Q: The target is an oxidoreductase from Pseudomonadota.

Target sequence: MSTGFIGLGAMGAPMARHLHARGLLAVVGNRTAAKAQSLAQELGVAAAASAADFAGCDVVALCVSLDADVIENVQALAAVLPAGAVVVDHSTVSVDTARQARDLLAAKGIGFIDAPVSGGVEGARNGKLSVMAGGDAAELAKARPVLDAYAARITHMGDTGAGQATKAVNQVLVAGINEAVCEGLALGEKLGLDPDKLLPTLMAGAAGNWFLEKRGATMLANQFTPGFKCAHLLKDLRIVHGMASALGLRTTVIEQALADYAELVERGEGDADTSALITLKRG

Starting binder: GNEEELEEIKERMRELHKLIRYLLKLLKENGRDPEIYKLFIEAMDEWFELLDAKEELEEEDEDDEEN

A: Every structure and binding effect discussed here is inferred by computation, not measured.

Q: What happens when the binder changes arginine 32 to tyrosine, aspartate 45 to glutamate and leucine 51 to glutamate?

A: The predicted effect is negative. The loop loses a positive charge and the second helix gains an acid. Neither design has a reliable placement on the target, so contacts cannot explain the result. The starting design remains the baseline.

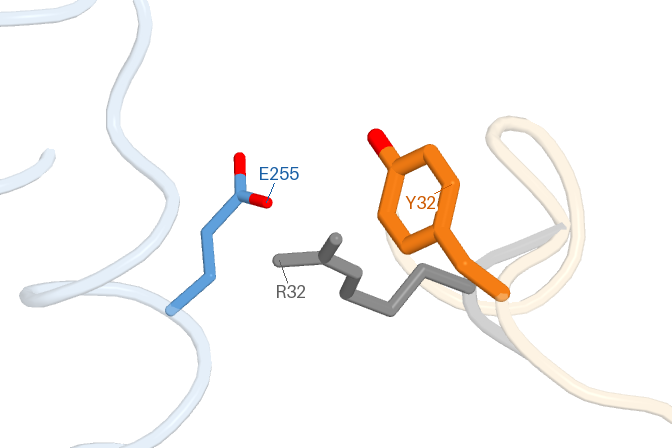
Binder arginine 32 to tyrosine near target Glu255, with the old side chain gray, the new one orange and target residues blue. These views use one predicted model apiece and draw its polar contacts as dashes; the discussion ignores those that don't recur across predictions.

Q: How about leucine 24 to isoleucine, phenylalanine 48 to histidine and glutamate 55 to asparagine?

A: These have a negative predicted effect. Ile24 in the first helix and Asn55 in the second are generally poorer helix formers than the residues they replace, but with no dependable pose the cause is uncertain.

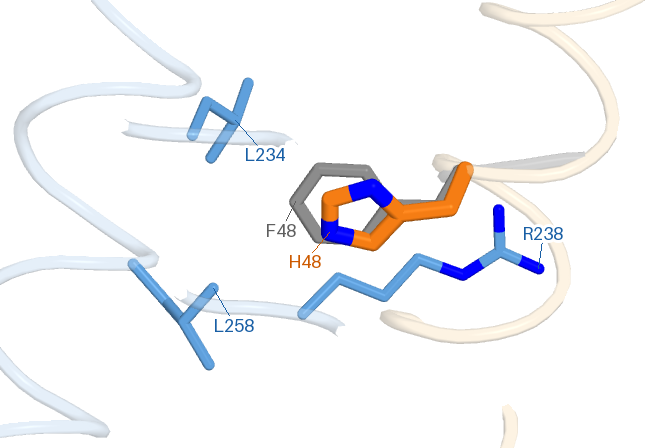
Binder phenylalanine 48 to histidine, with target Leu234, Arg238 and Leu258.

Q: And arginine 32 to methionine, aspartate 45 to glutamine and aspartate 63 to glutamate?

A: The prediction is negative. Two opposite charges disappear and an acid late in the second helix lengthens, without the binder finding a convincing site.

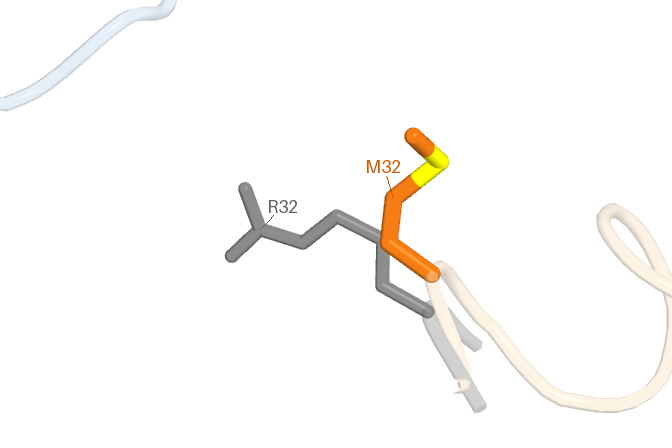
Binder arginine 32 to methionine, with no target residue close enough to draw.

Q: What about phenylalanine 40 to leucine, phenylalanine 48 to tyrosine and leucine 51 to valine?

A: Together their predicted effect is negative. Two hydrophobic side chains on the second helix shrink, and a ring gains a hydroxyl. Docking stays too uncertain to say which matters.

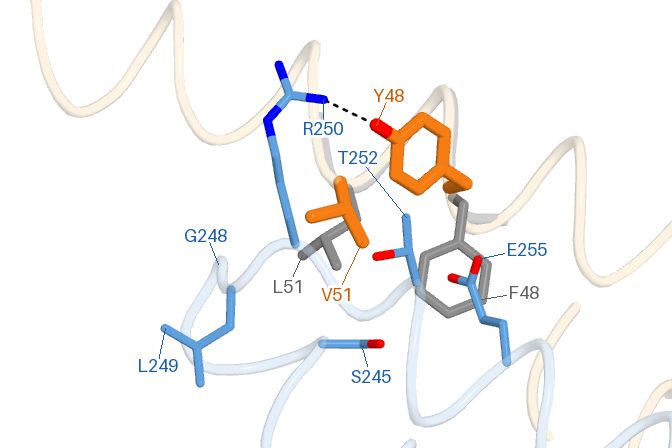
Binder phenylalanine 48 to tyrosine and leucine 51 to valine, with target residues including Leu249, Arg250 and Glu255.

Q: Suppose the mutations are arginine 21 to aspartate, arginine 32 to glutamate and glutamate 60 to lysine?

A: The predicted effect is negative. Charges reverse in both helices and the connecting loop, making an acidic binder more acidic overall. Its placement remains unresolved.

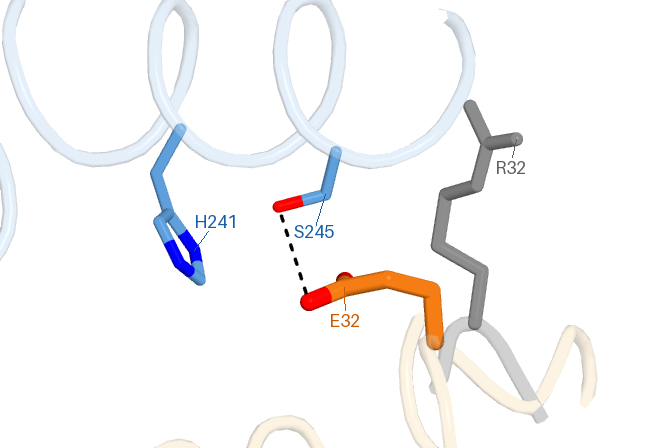
Binder arginine 32 to glutamate, with target His241 and Ser245.

Q: What comes of phenylalanine 48 to tyrosine, glutamate 56 to arginine and aspartate 63 to glutamate?

A: A negative effect is predicted. This variant makes the second helix less acidic and its ring at 48 more polar, but there are no trustworthy contacts to interpret.

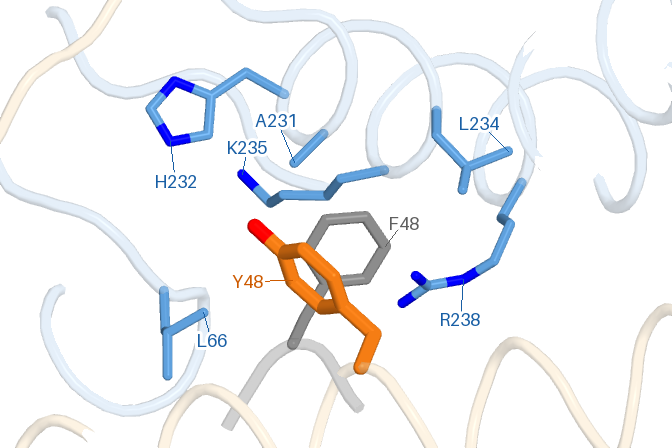
Binder phenylalanine 48 to tyrosine, with target residues including Leu234, Lys235 and Arg238.

Q: And tryptophan 47 to valine, phenylalanine 48 to tryptophan and glutamate 56 to tyrosine?

A: The predicted effect is negative here too. Shifting aromatic bulk along the second helix gives no definite binding mode.

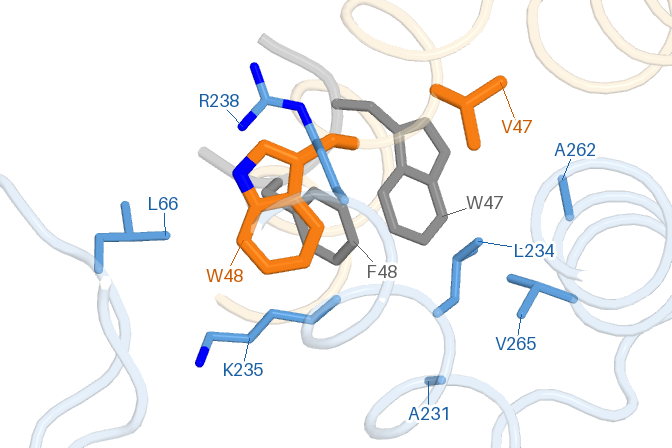
Binder tryptophan 47 to valine and phenylalanine 48 to tryptophan, with target residues including Ala231, Leu234 and Val265.

Q: How do leucine 24 to tyrosine, tyrosine 37 to phenylalanine and glutamate 49 to leucine fare?

A: Their predicted effect is negative. The first helix gains a bulky ring and the second becomes more hydrophobic, yet the complex stays ill-defined.

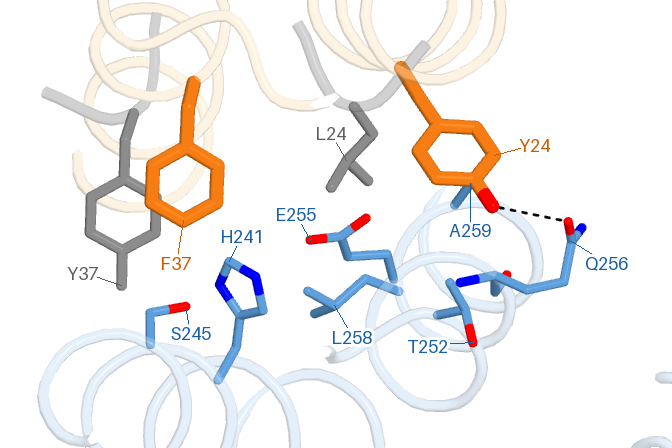
Binder leucine 24 to tyrosine and tyrosine 37 to phenylalanine, with target residues including His241, Glu255 and Ala259.

Q: What of leucine 27 to glutamine, phenylalanine 40 to leucine and glutamate 55 to glutamine?

A: The prediction comes out negative. Both helices lose hydrophobic bulk, which might loosen their packing, though no reliable pose supports an explanation. None of the mutations so far is kept.

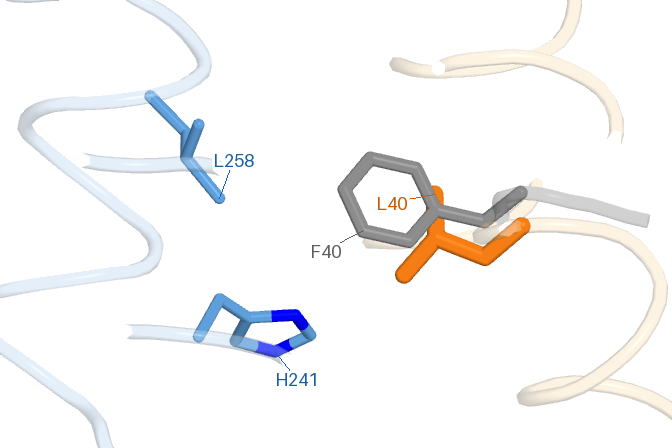
Binder phenylalanine 40 to leucine, with target His241 and Leu258.

Q: And arginine 21 to histidine, methionine 44 to glutamine and aspartate 63 to tryptophan?

A: The predicted effect is roughly neutral. The second helix becomes more polar in its middle and aromatic near its end. With placement still uncertain, this says little about what those positions tolerate, and the baseline stays.

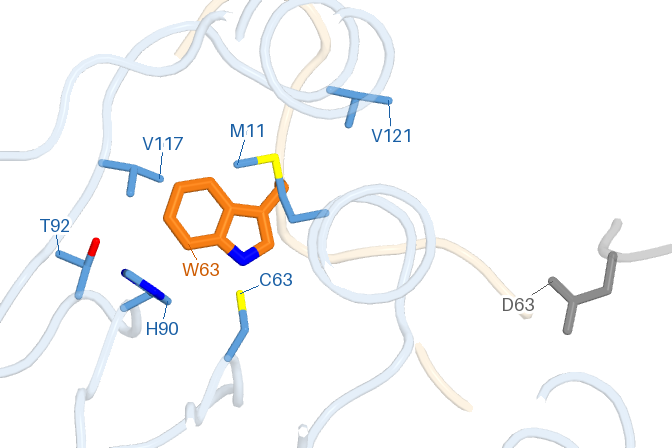
Binder aspartate 63 to tryptophan, with target residues including Met11, His90 and Val117.

Q: What about leucine 24 to isoleucine, arginine 32 to lysine and glutamate 59 to histidine?

A: They have a negative predicted effect and are dropped. Two swaps are conservative and the third removes an acid from the second helix. No credible interface emerges.

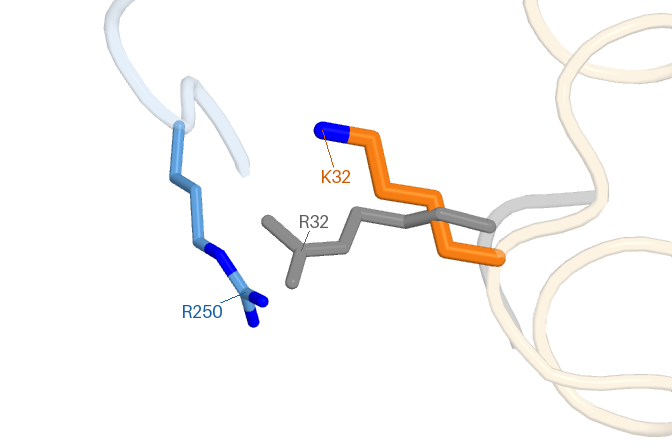
Binder arginine 32 to lysine, with target Arg250.

Q: What follows from glutamate 49 to proline, leucine 51 to phenylalanine and asparagine 67 to glutamine?

A: The predicted effect is strongly positive, and this becomes the baseline. A binder that had no reliable placement now has a defined one. In its second helix, Phe51 rests against the target's Ala231, Gly270 and Asp271, while Pro49 meets target Leu66. Gln67, at the binder's tip, makes no lasting contact.

Alanine and glycine leave room for a broad ring, which may suit Phe51 better than the leucine, valine or glutamate seen there before. Proline usually disturbs a helix, so it could alter the binder's shape as well as supply a nonpolar contact. Because the mutations arrive together, none can take sole credit.

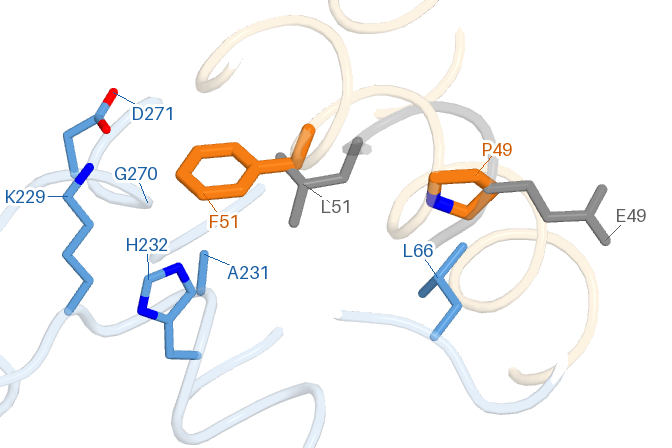
Binder leucine 51 to phenylalanine and glutamate 49 to proline, with target residues including Leu66, Ala231, Gly270 and Asp271.

Q: From that baseline, what do arginine 32 to isoleucine, phenylalanine 48 to leucine and phenylalanine 51 to methionine do?

A: Their predicted effect is negative, so the baseline holds. The binder's Arg32 forms a salt bridge with target Glu255, whereas isoleucine only grazes Glu255 and Gln256. Leu48 keeps the ring's contacts with target Leu234 and Arg238 but loses Lys235. Met51 touches target Val265 instead of the patch Phe51 covers.

The binder also shifts. Its His17 and Ile20 lose packing against target Val265, Ala262 and Glu266, and its Lys28 approaches the like-charged target Arg267. New contacts from binder Tyr37 to Glu255 apparently do not compensate. The two rings and the salt bridge may together hold the binder in register.

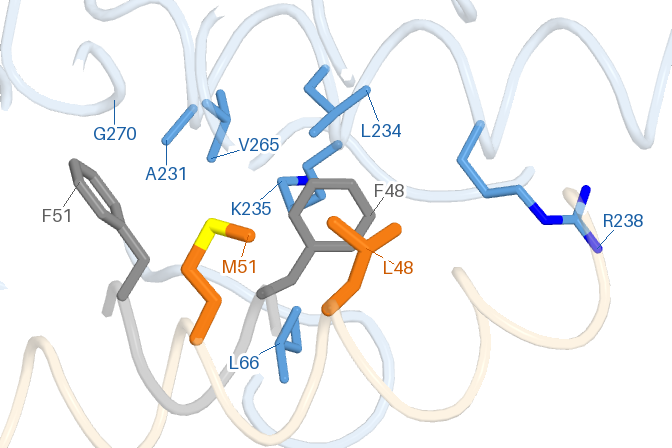
Binder phenylalanine 48 to leucine and phenylalanine 51 to methionine, with target residues including Leu234, Lys235, Val265 and Gly270.

Q: And leucine 24 to methionine, tyrosine 37 to phenylalanine and phenylalanine 51 to valine?

A: The predicted effect is strongly negative, and the variant is discarded. In the baseline, binder Leu24 nestles against target Ala259, Ala262 and Glu263, and binder Tyr37 both touches and hydrogen-bonds to target His241. The variant has no dependable pose at all. Phe37 lacks the hydrogen-bonding hydroxyl, Val51 is probably too short to cover the ring's patch, and flexible Met24 may fit less snugly. Their separate costs are unknown.

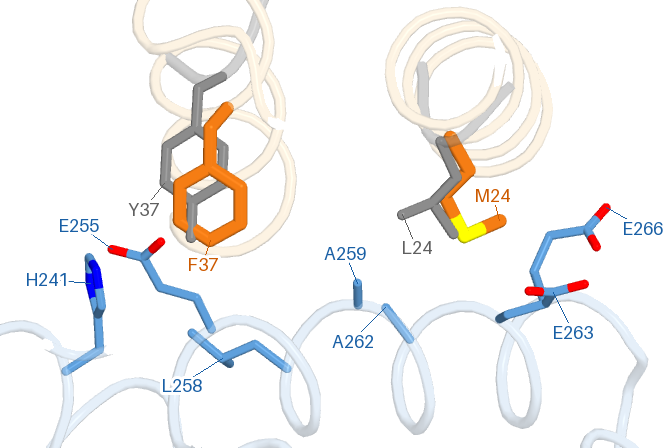
Binder leucine 24 to methionine and tyrosine 37 to phenylalanine, with target residues including His241, Ala259 and Ala262.

Q: What about histidine 17 to glutamine, isoleucine 41 to leucine and aspartate 63 to isoleucine?

A: A positive effect is predicted, and all three enter the baseline. In the first helix, Gln17 still lies against target Val265 and Glu266, although histidine's hydrogen bond to the Val265 backbone is gone. Leu41 contacts target Arg238, as isoleucine does. Where Asp63 only brushes target Lys35, Ile63 packs against it, plausibly along the lysine's hydrocarbon stem. Binder Phe51 also gains contact with target His232. The added packing may outweigh the lost hydrogen bond, but no mutation is isolated.

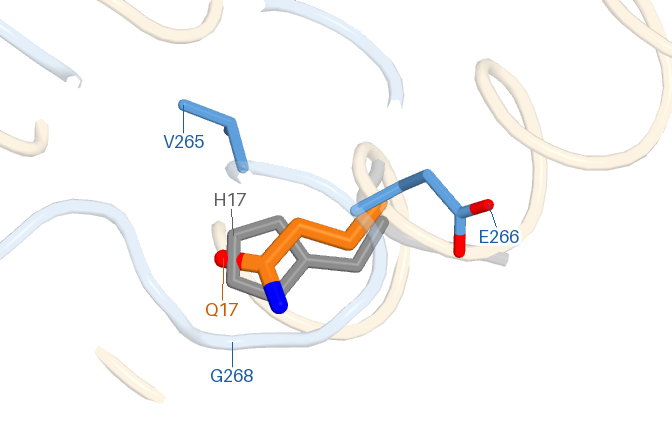
Binder histidine 17 to glutamine, with target Val265, Glu266 and Gly268.

Q: What happens with arginine 21 to asparagine, glutamate 55 to tyrosine and glutamate 56 to phenylalanine?

A: The prediction is strongly negative, leaving the baseline unchanged. There, binder Arg21 forms a salt bridge with target Glu266 and a hydrogen bond to its backbone. Binder Glu55 pairs with target Lys229 and hydrogen-bonds to His232, while binder Glu56 hydrogen-bonds to the target's Asn30 and Thr32. After the mutations, no reliable placement remains. Asparagine is short and neutral, and neither ring can stand in for a carboxylate, so the binder probably loses polar anchors on both helices at once.

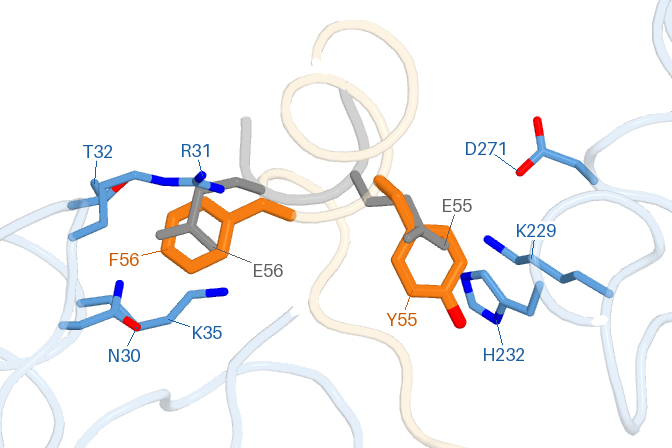
Binder glutamate 55 to tyrosine and glutamate 56 to phenylalanine, with target residues including Asn30, Thr32, Lys229 and His232.

Q: And lysine 28 to arginine, leucine 41 to isoleucine and glutamate 55 to glutamine?

A: The predicted effect is negative, and these are not kept. Binder Lys28 forms a salt bridge with target Glu263, which arginine hardly reaches despite carrying the same charge. Ile41 retains contact with target Arg238. Gln55 removes a possible repulsion from target Asp271, but gives up the salt bridge to Lys229 and the hydrogen bond to His232. Those lost polar contacts plausibly explain the decline.

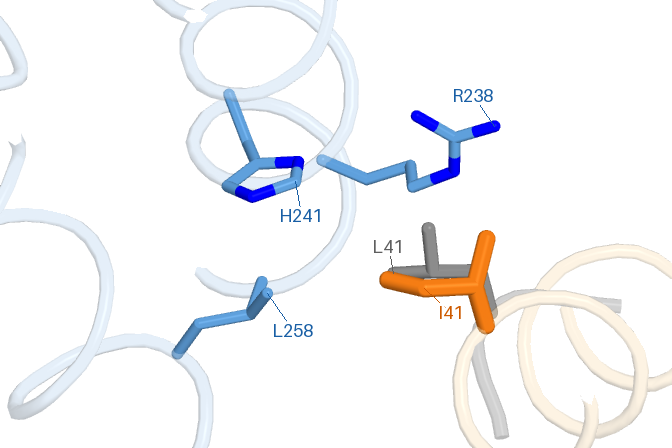
Binder leucine 41 to isoleucine, with target Arg238, His241 and Leu258.

Q: Which design is best overall?

A: The one that adds Gln17, Leu41, Pro49, Phe51, Ile63 and Gln67 to the starting binder. It is predicted to be far better than the start, with a confidently modelled interface.

Final binder: GNEEELEEIKERMRELQKLIRYLLKLLKENGRDPEIYKLFLEAMDEWFPLFDAKEELEEEDEIDEEQ

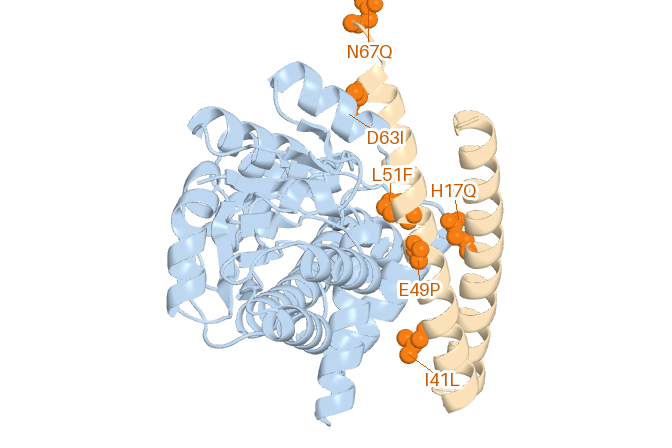
The final complex, with the target pale blue, the binder pale orange and side chains that differ from the start as orange spheres.

Q: What does this target want from a binder?

A: The predictions favor a hydrophobic center bordered by matched charges, though positions only ever change in groups. On the binder's second helix, they favor phenylalanine at 51 over target Ala231, His232 and Gly270, and at 48 against Leu234, Lys235 and Arg238. Binder Phe40, Leu41, Met44, Trp47 and Pro49 extend this packing, and Ile63 adds to it at the edge. From the first helix, Ile20 and Leu24 supply aliphatic side chains around target Ala262.

Around that center, the favored binder offers Arg21, Lys28 and Arg32 to the target's Glu266, Glu263 and Glu255, and Lys54 to its Asp271. The binder's acidic Asp45, Asp52, Glu55 and Glu59 pair with target Arg238, Arg31, Lys229 and Lys35, respectively. Binder Tyr37 hydrogen-bonds to target His241, and binder Glu56 to target Asn30 and Thr32.

The predictions argue against shrinking the rings at 48 and 51, removing the hydroxyl at 37, or trading the paired charges for neutral or aromatic side chains. Even conservative swaps deserve caution, since arginine at 28 keeps the charge yet loses the modelled salt bridge.